Mutational analysis of a nanobody designed against an Eikenella DUF5376 family protein

The target was a DUF5376 family protein from Eikenella.

Target sequence: MKLIYAYWFNPGYNQHEPICLSYEANERNLPSEPDHTTDFEEERILAALLGNSDSLYSAPFAKDKLNNPSVKRQLISTEGWDAEIVGDEVQMRFAFASEDPEDEDYQPILFLPRKEVAYAMEKWLAFLQRDIDPNYSEIIDTKEAYR

Starting nanobody, numbered sequentially rather than by an antibody scheme: QVQLVESGGGLVQAGGSLRLSCAASGRTDSIFAVGWFRQAQGKEREFVATIFWRSRRTYYTNSVKGRFTISRDDATNTVYLQMNSLKPEDTAIYYCAAVLPENARNLKKPENWDYWGQGTQVTVSS

Here is the predicted structure of the unmutated complex.
């Protein structure tokens, strides 16, 4: 999976803030938050998980659990996205989707490789801890987790 | 150790408006989300709306989109549900609920919410 870590100017707060985008969303000028009814691409879902994580609590917590091999099952949800470590996977779903296949708002579980999520989360936490620099960005290739 | 107290229920004519309040107290810094559920006579408790505590992003069930607005006053830790264009089908007991990060999954399910208020009755007459 390919991600971009950057800064964007938030006019609501009149300041630059960290942003996580999938590479494709950045190239197409798409929103960082995927449409929960149409956008099920792994890269966009991972970008949403990271982008809704903070440096004080959720990113450090998720990083520590992802990197602990004795942790076989752990909730690491962010606002709007259910996320759970289950063995070697991170299982994700929109927080308001139904689990019942017979419901109209049913969505299947999306599966992300745990090693790739762990790599991306570690790099994201390190990025969040930088001093803000509007001209700085990083391209993250999560396939590096296997090297 | 979160307490929730609802208020603002009552009787209103169809097409009218009502504002519900949910005052949150205790360990409010630990809250992941606050939501509203409702239970009509003889039915199961159903999800209405949520506000996330940090981002203040909102989500609504389809039947209330465009009519209901959930919001938060940070100074008082009070969550509001502004209900406009009320219909007889909106008649229910409305419950405020809060969820902590460790239980945050499947937020449409009442059983996944940690703290509940006592409920406030909303009755919409035709």
């Amino acid at each position: 999976m390919k991600l971009i870590y950057a800064y964007w100017f938030n006019p609501g707060y009149n300041q630059h803030e960290p942003i996580c985008l999938s590479y494709e969303a950045n190239e197409r000028n798409l929103p960082s938050e995927p449409d929960h009814t149409t956008d099920f691409e792994e890269e966009r879902i991972l970008a949403a998980l990271l982008g809704n994580s903070d440096s004080l609590y959720s990113a450090p917590f998720a990083k520590d659990k992802l990197n602990n091999p004795s942790v076989k099952r752990q909730l690491i949800s962010t606002e709007g996205w259910d996320a759970e470590i289950v063995g070697d996977e991170v299982q994700m779903r929109f927080a308001f989707a139904s689990e019942d296949p017979e419901d109209e708002d049913y969505q299947p579980i999306l599966f992300l490789p745990r090693k790739e999520v762990a790599y991306a989360m570690e790099k994201w936490l390190a990025f969040l801890q930088r001093d803000i620099d509007p001209n700085y960005s990083e391209i993250i290739d999560t396939k590096e987790a296997y090297r | 150790q979160v307490q929730l107290v609802e208020s603002g229920g009552g009787l209103v004519q169809a097409g009218g408006s009502l504002r519900l309040s949910c005052a949150a107290s205790g360990r409010t810094d630990s809250i992941f989300a606050v939501g509203w559920f409702r239970q009509a006579q003889g039915k199961e408790r159903e999800f209405v709306a949520t506000i996330f505590w940090r981002s203040r992003r909102t989500y609504y069930t389809n039947s209330v989109k465009g009519r209901f607005t959930i919001s938060r006053d940070d100074a008082t830790n009070t969550v509001y549900l502004q209900m406009n264009s009320l219909k007889p089908e909106d008649t229910a007991i409305y419950y405020c609920a809060a969820v902590l990060p460790e239980n945050a999954r499947n937020l449409k399910k009442p059983e996944n919410w940690d703290y509940w208020g006592q409920g406030t009755q909303v009755t919409v007459s035709s």

All structures and outcomes described here were predicted by computation, and no affinity was measured.

1. The first candidate carried R105I in CDR3, where the arginine lay against target L75 and formed a salt bridge with E84. Predicted affinity was higher, and the candidate became the parent sequence. Isoleucine gave up the salt bridge but kept the L75 contact and also met target D82. A compact, nonpolar side chain may have fitted beside the leucine more easily than arginine.

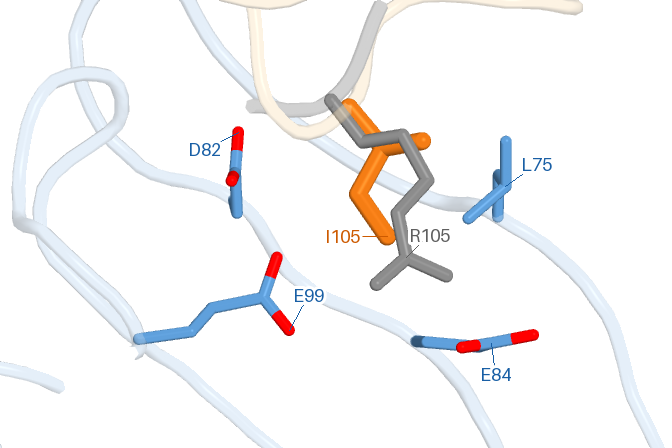
R105I near target L75, D82 and E84, with the old side chain in gray, the new one in orange and target residues in blue. Here and below, any dashes link polar atoms that lie close in one sampled model; the discussion ignores those that don't recur across predictions.

2. T50D replaced a CDR2 threonine that rested against target F96. The mutation was expected to enhance affinity and was carried forward. Aspartate touched the same phenylalanine and found no new target partner, so the contacts did not explain the gain.

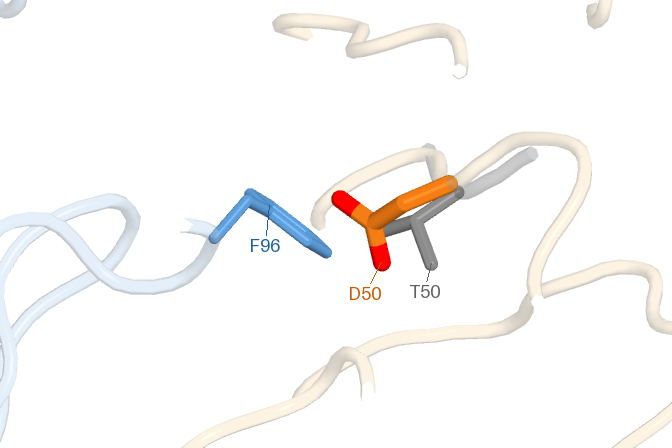
T50D beside target F96.

3. S55T/K108W altered a CDR2 serine hydrogen-bonded to target E79 and a CDR3 lysine that contacted target F96 and paired with D105. This candidate was a far poorer predicted binder and was discarded. Threonine kept the hydrogen bonds and fitted against E79. Tryptophan lost the salt bridge, touched target F96 and E99, and hydrogen-bonded to the A97 backbone. Added bulk at either position may have outweighed the new contacts.

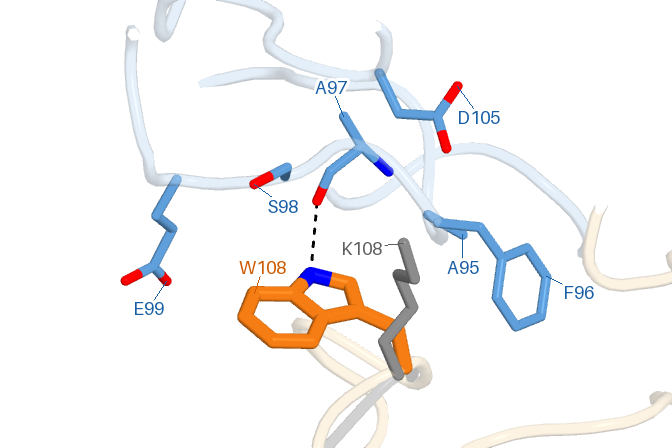
K108W with target F96, A97, E99 and D105.

4. L107Q changed a CDR3 leucine that lay against target F96 and shared a backbone hydrogen bond with A95. Predicted affinity was essentially unchanged, and leucine was retained. Glutamine preserved both interactions, which suggested that a polar side chain of similar size could also cover the aromatic ring.

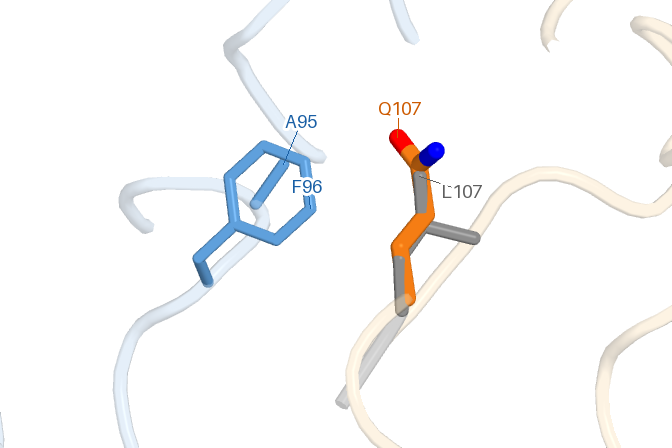
L107Q beside target A95 and F96.

5. F32L/I105K combined mutations of a CDR1 phenylalanine contacting target S77, T78 and E79 and the CDR3 isoleucine contacting target L75 and D82. The pair outperformed the parent sequence in silico and replaced it. Leucine covered the same target loop, while lysine stayed against L75 and restored the E84 salt bridge. Elsewhere, binder S30 met target Y57, binder W53 and R54 gained contacts with target E79, and binder K109 lost its salt bridge to target E99. The smaller leucine may have let neighboring loops settle closer, but neither mutation was tested alone.

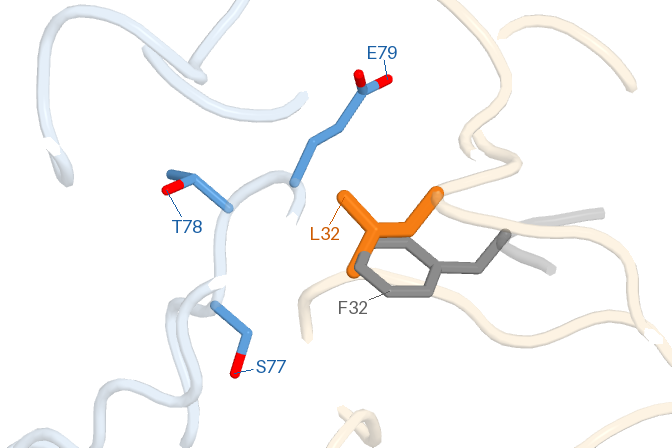
F32L against target S77, T78 and E79.

6. In F52W/N106R, the original CDR2 phenylalanine touched target E79, G80 and F96, and the CDR3 asparagine hydrogen-bonded to target D82 and E99. The candidate was expected to be a weaker binder and was not kept. Tryptophan additionally reached target A95, arginine formed a salt bridge with E99, and binder W113 met target F96. However, binder S30, R54 and P101 lost their packing with target Y57, E79 and S58, respectively. One or both larger side chains may have displaced the nanobody.

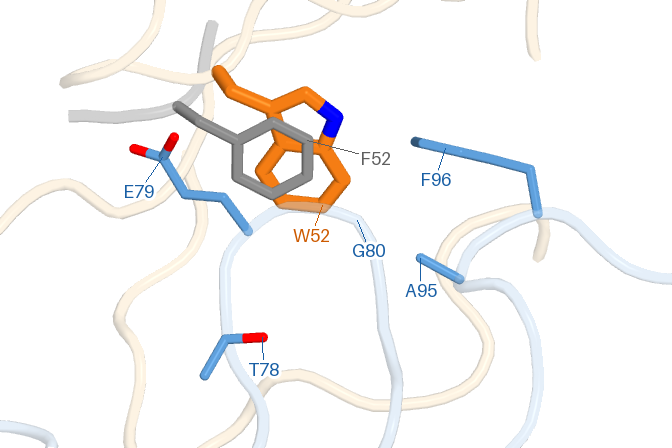
F52W among target E79, G80, A95 and F96.

7. K105G removed the CDR3 side chain that lay along target L75 and paired with E84. Predicted affinity was about the same, and lysine stayed. Glycine only grazed target L75, D82 and A95. Binder N106 gained a hydrogen bond to the target A97 backbone and binder K109 paired again with target E99, while binder R54 lost its salt bridge to target D54. The E84 pairing thus appeared dispensable, perhaps because the loop could compensate.

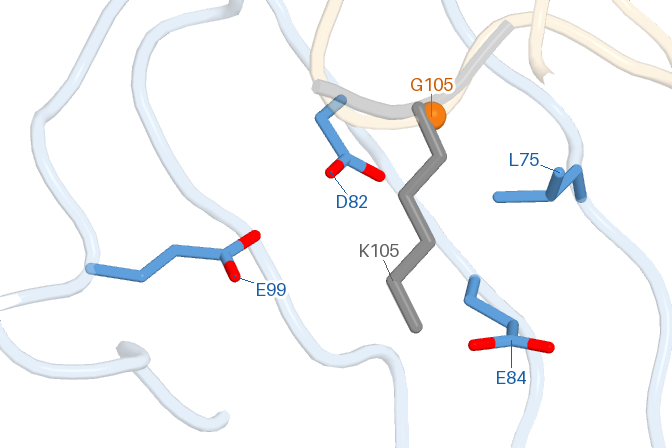
K105G near target L75, D82 and E84.

8. R54T replaced a CDR2 arginine that paired with target D54, leaned on E79 and bonded to it through the binder backbone. The candidate performed comparably in silico, and the parent sequence was unchanged. Threonine kept the backbone bond and added a side-chain hydrogen bond to E79, possibly offsetting the lost salt bridge.

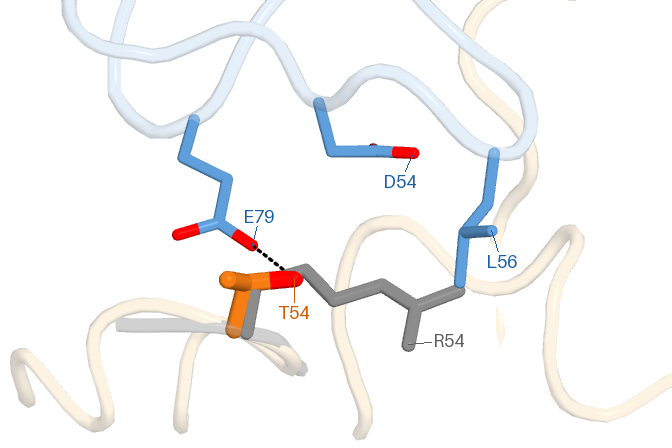
R54T near target D54 and E79.

9. K108M changed the CDR3 lysine that rested on target F96, hydrogen-bonded to its backbone and paired with D105. The mutation was expected to leave affinity much as it was and was not adopted. Methionine kept only the packing with F96, and binder R54 no longer leaned on target E79. A slender, flexible chain against the ring seemed to matter more than charge.

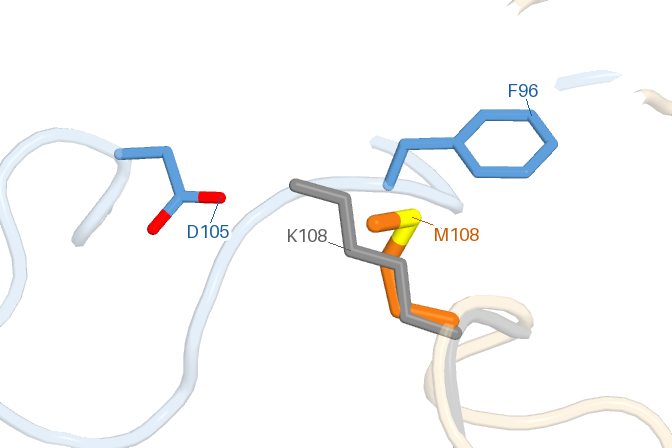
K108M with target F96 and D105.

10. D29L/S30V altered neighboring CDR1 residues, an aspartate that brushed target Y57 and a serine that sat against it. Predicted affinity was much lower, and both mutations were dropped. Neither new residue held a stable target contact. Binder P101 lost its contact with target S58 and its backbone bond to S77, and binder R54 its packing with target E79, although the salt bridge from binder K109 to target E99 returned. The hydrophobic pair may have reshaped CDR1 and disturbed the adjacent CDR3.

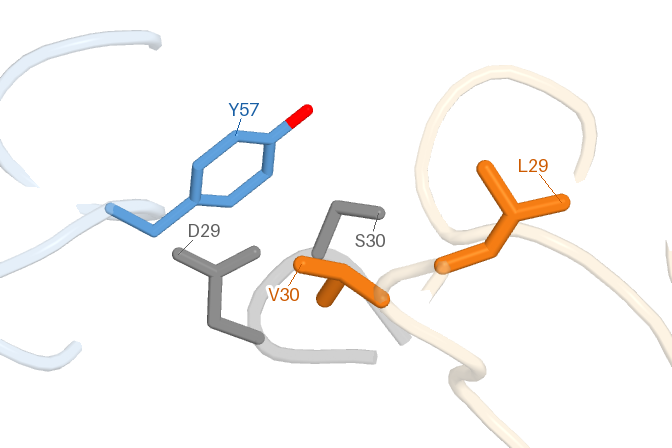
D29L/S30V near target Y57.

11. R54D/R57H replaced both arginines in CDR2. R54 had paired with target D54 and touched E79, while R57 had paired with target E33 and hydrogen-bonded to N52 and the E79 backbone. The candidate was expected to be a much weaker binder and was set aside. Aspartate kept the backbone bond but placed negative charge near target D54 and E79, and histidine made no lasting contact. Binder S30, P101 and E102 also lost packing around target Y57 and S58. Since threonine had been tolerated at position 54, repulsion, loss of the R57 network or both were likelier causes than loss of R54 itself.

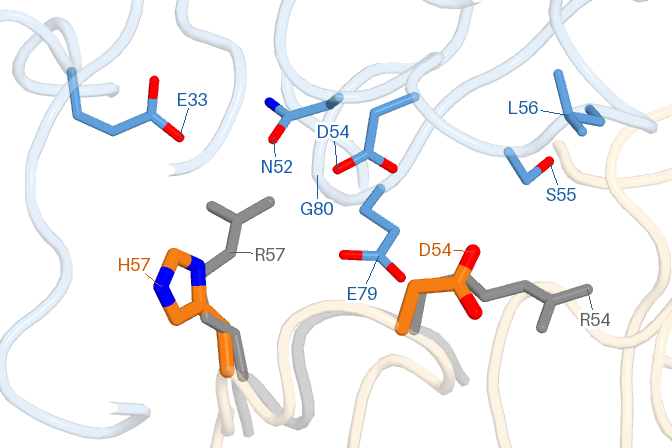
R54D/R57H with target E33, N52, D54 and E79.

12. L107S shortened the CDR3 leucine that contacted target A95 and F96 and bonded to the A95 backbone. It underperformed in silico, so leucine remained. Serine made the same contacts, leaving no obvious explanation. Given the tolerance of glutamine, reduced coverage of F96 was a more plausible cause than polarity.

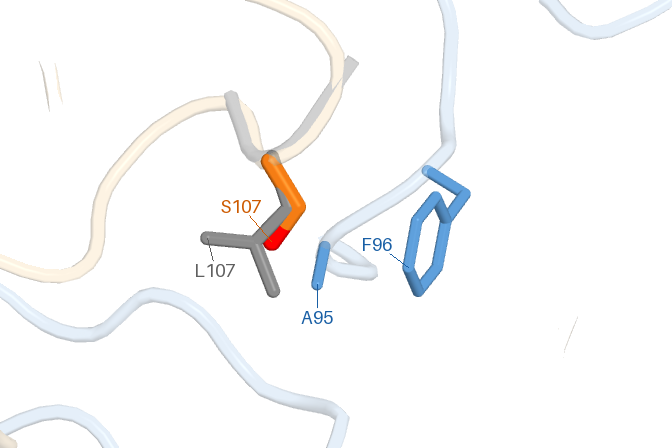
L107S beside target A95 and F96.

13. S30D changed the CDR1 serine adjoining target Y57. This mutation was expected to reduce affinity and was rejected. Aspartate made only marginal contact with the tyrosine, binder E102 lost its packing there, and binder P101 lost its interactions with target S58 and S77. As valine had also accompanied a decline, the site may have favored serine's small size and neutral hydroxyl.

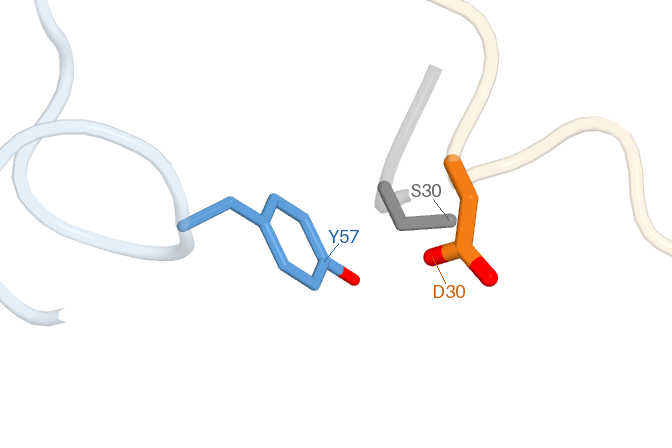
S30D near target Y57.

14. F52H replaced the CDR2 phenylalanine spanning target E79, G80 and F96. The result was a far poorer predicted binder, and phenylalanine was kept. Histidine touched only E79, while binder R54 and P101 lost packing with target E79 and S58, respectively. The smaller, more polar ring probably failed to fill the space between G80 and F96.

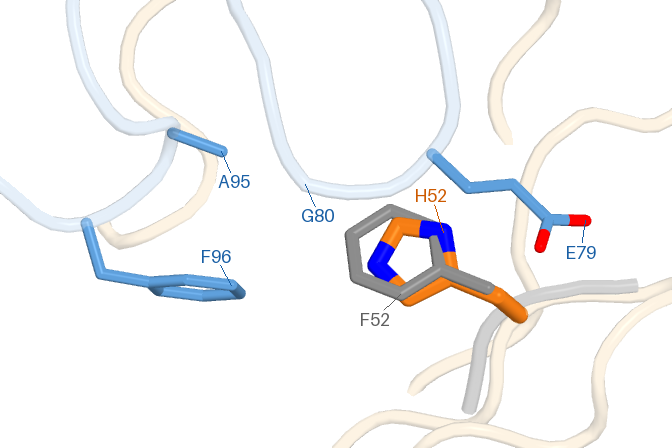
F52H among target E79, G80 and F96.

15. S55A removed the hydroxyl of the CDR2 serine, which bonded to target E79 through both side chain and backbone. Predicted affinity was lower, and the parent sequence stood. Alanine retained only the backbone bond, suggesting that the hydroxyl contributed to holding E79.

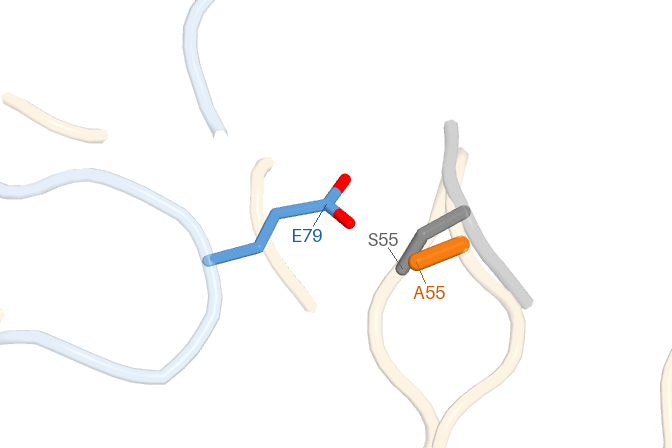
S55A beside target E79.

The best design carried F32L/T50D/R105K relative to the starting nanobody. It was expected to be a much stronger binder, and its interface was predicted with confidence.

Final sequence: QVQLVESGGGLVQAGGSLRLSCAASGRTDSILAVGWFRQAQGKEREFVADIFWRSRRTYYTNSVKGRFTISRDDATNTVYLQMNSLKPEDTAIYYCAAVLPENAKNLKKPENWDYWGQGTQVTVSS

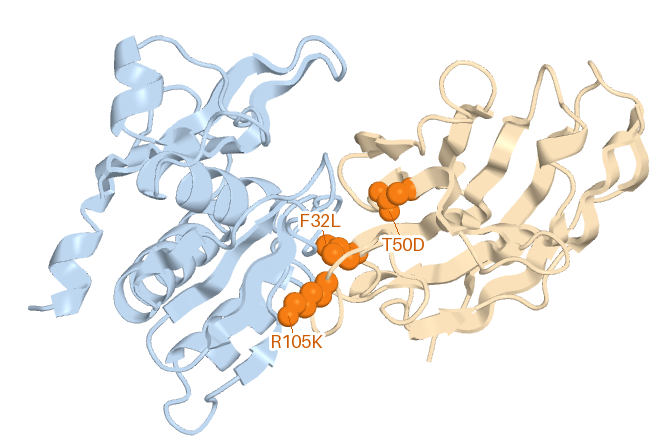
The final complex, with the target in pale blue, the binder in pale orange and side chains that differ from the start as orange spheres.

Overall, the predictions favored a binder that enclosed target F96 and engaged the loop from S77 to G80. Phenylalanine at binder position 52 linked these sites and was the preferred ring. Binder F47, D50, Y59, L107 and K108 also surrounded F96, with aspartate preferred to threonine at 50, a medium-sized side chain at 107 and a long, flexible one at 108. The acidic patch of target E33, D54 and E79 appeared to suit hydrogen-bond donors, notably binder S55 and R57, with arginine or threonine at 54. Serine at binder position 30 was favored beside target Y57, where binder P101 and E102 also lay. Leucine at 32 suited the target loop, although it was assessed only together with K105.

The salt bridges from binder positions 54, 105 and 108 each appeared dispensable. The predictions disfavored histidine at 52, serine at 107, alanine at 55 and aspartate at 30. They also argued against hydrophobic residues at 29 and 30, an acid at 54 combined with loss of R57, and added bulk at 52 and 106 or at 55 and 108, though these changes were evaluated only as pairs.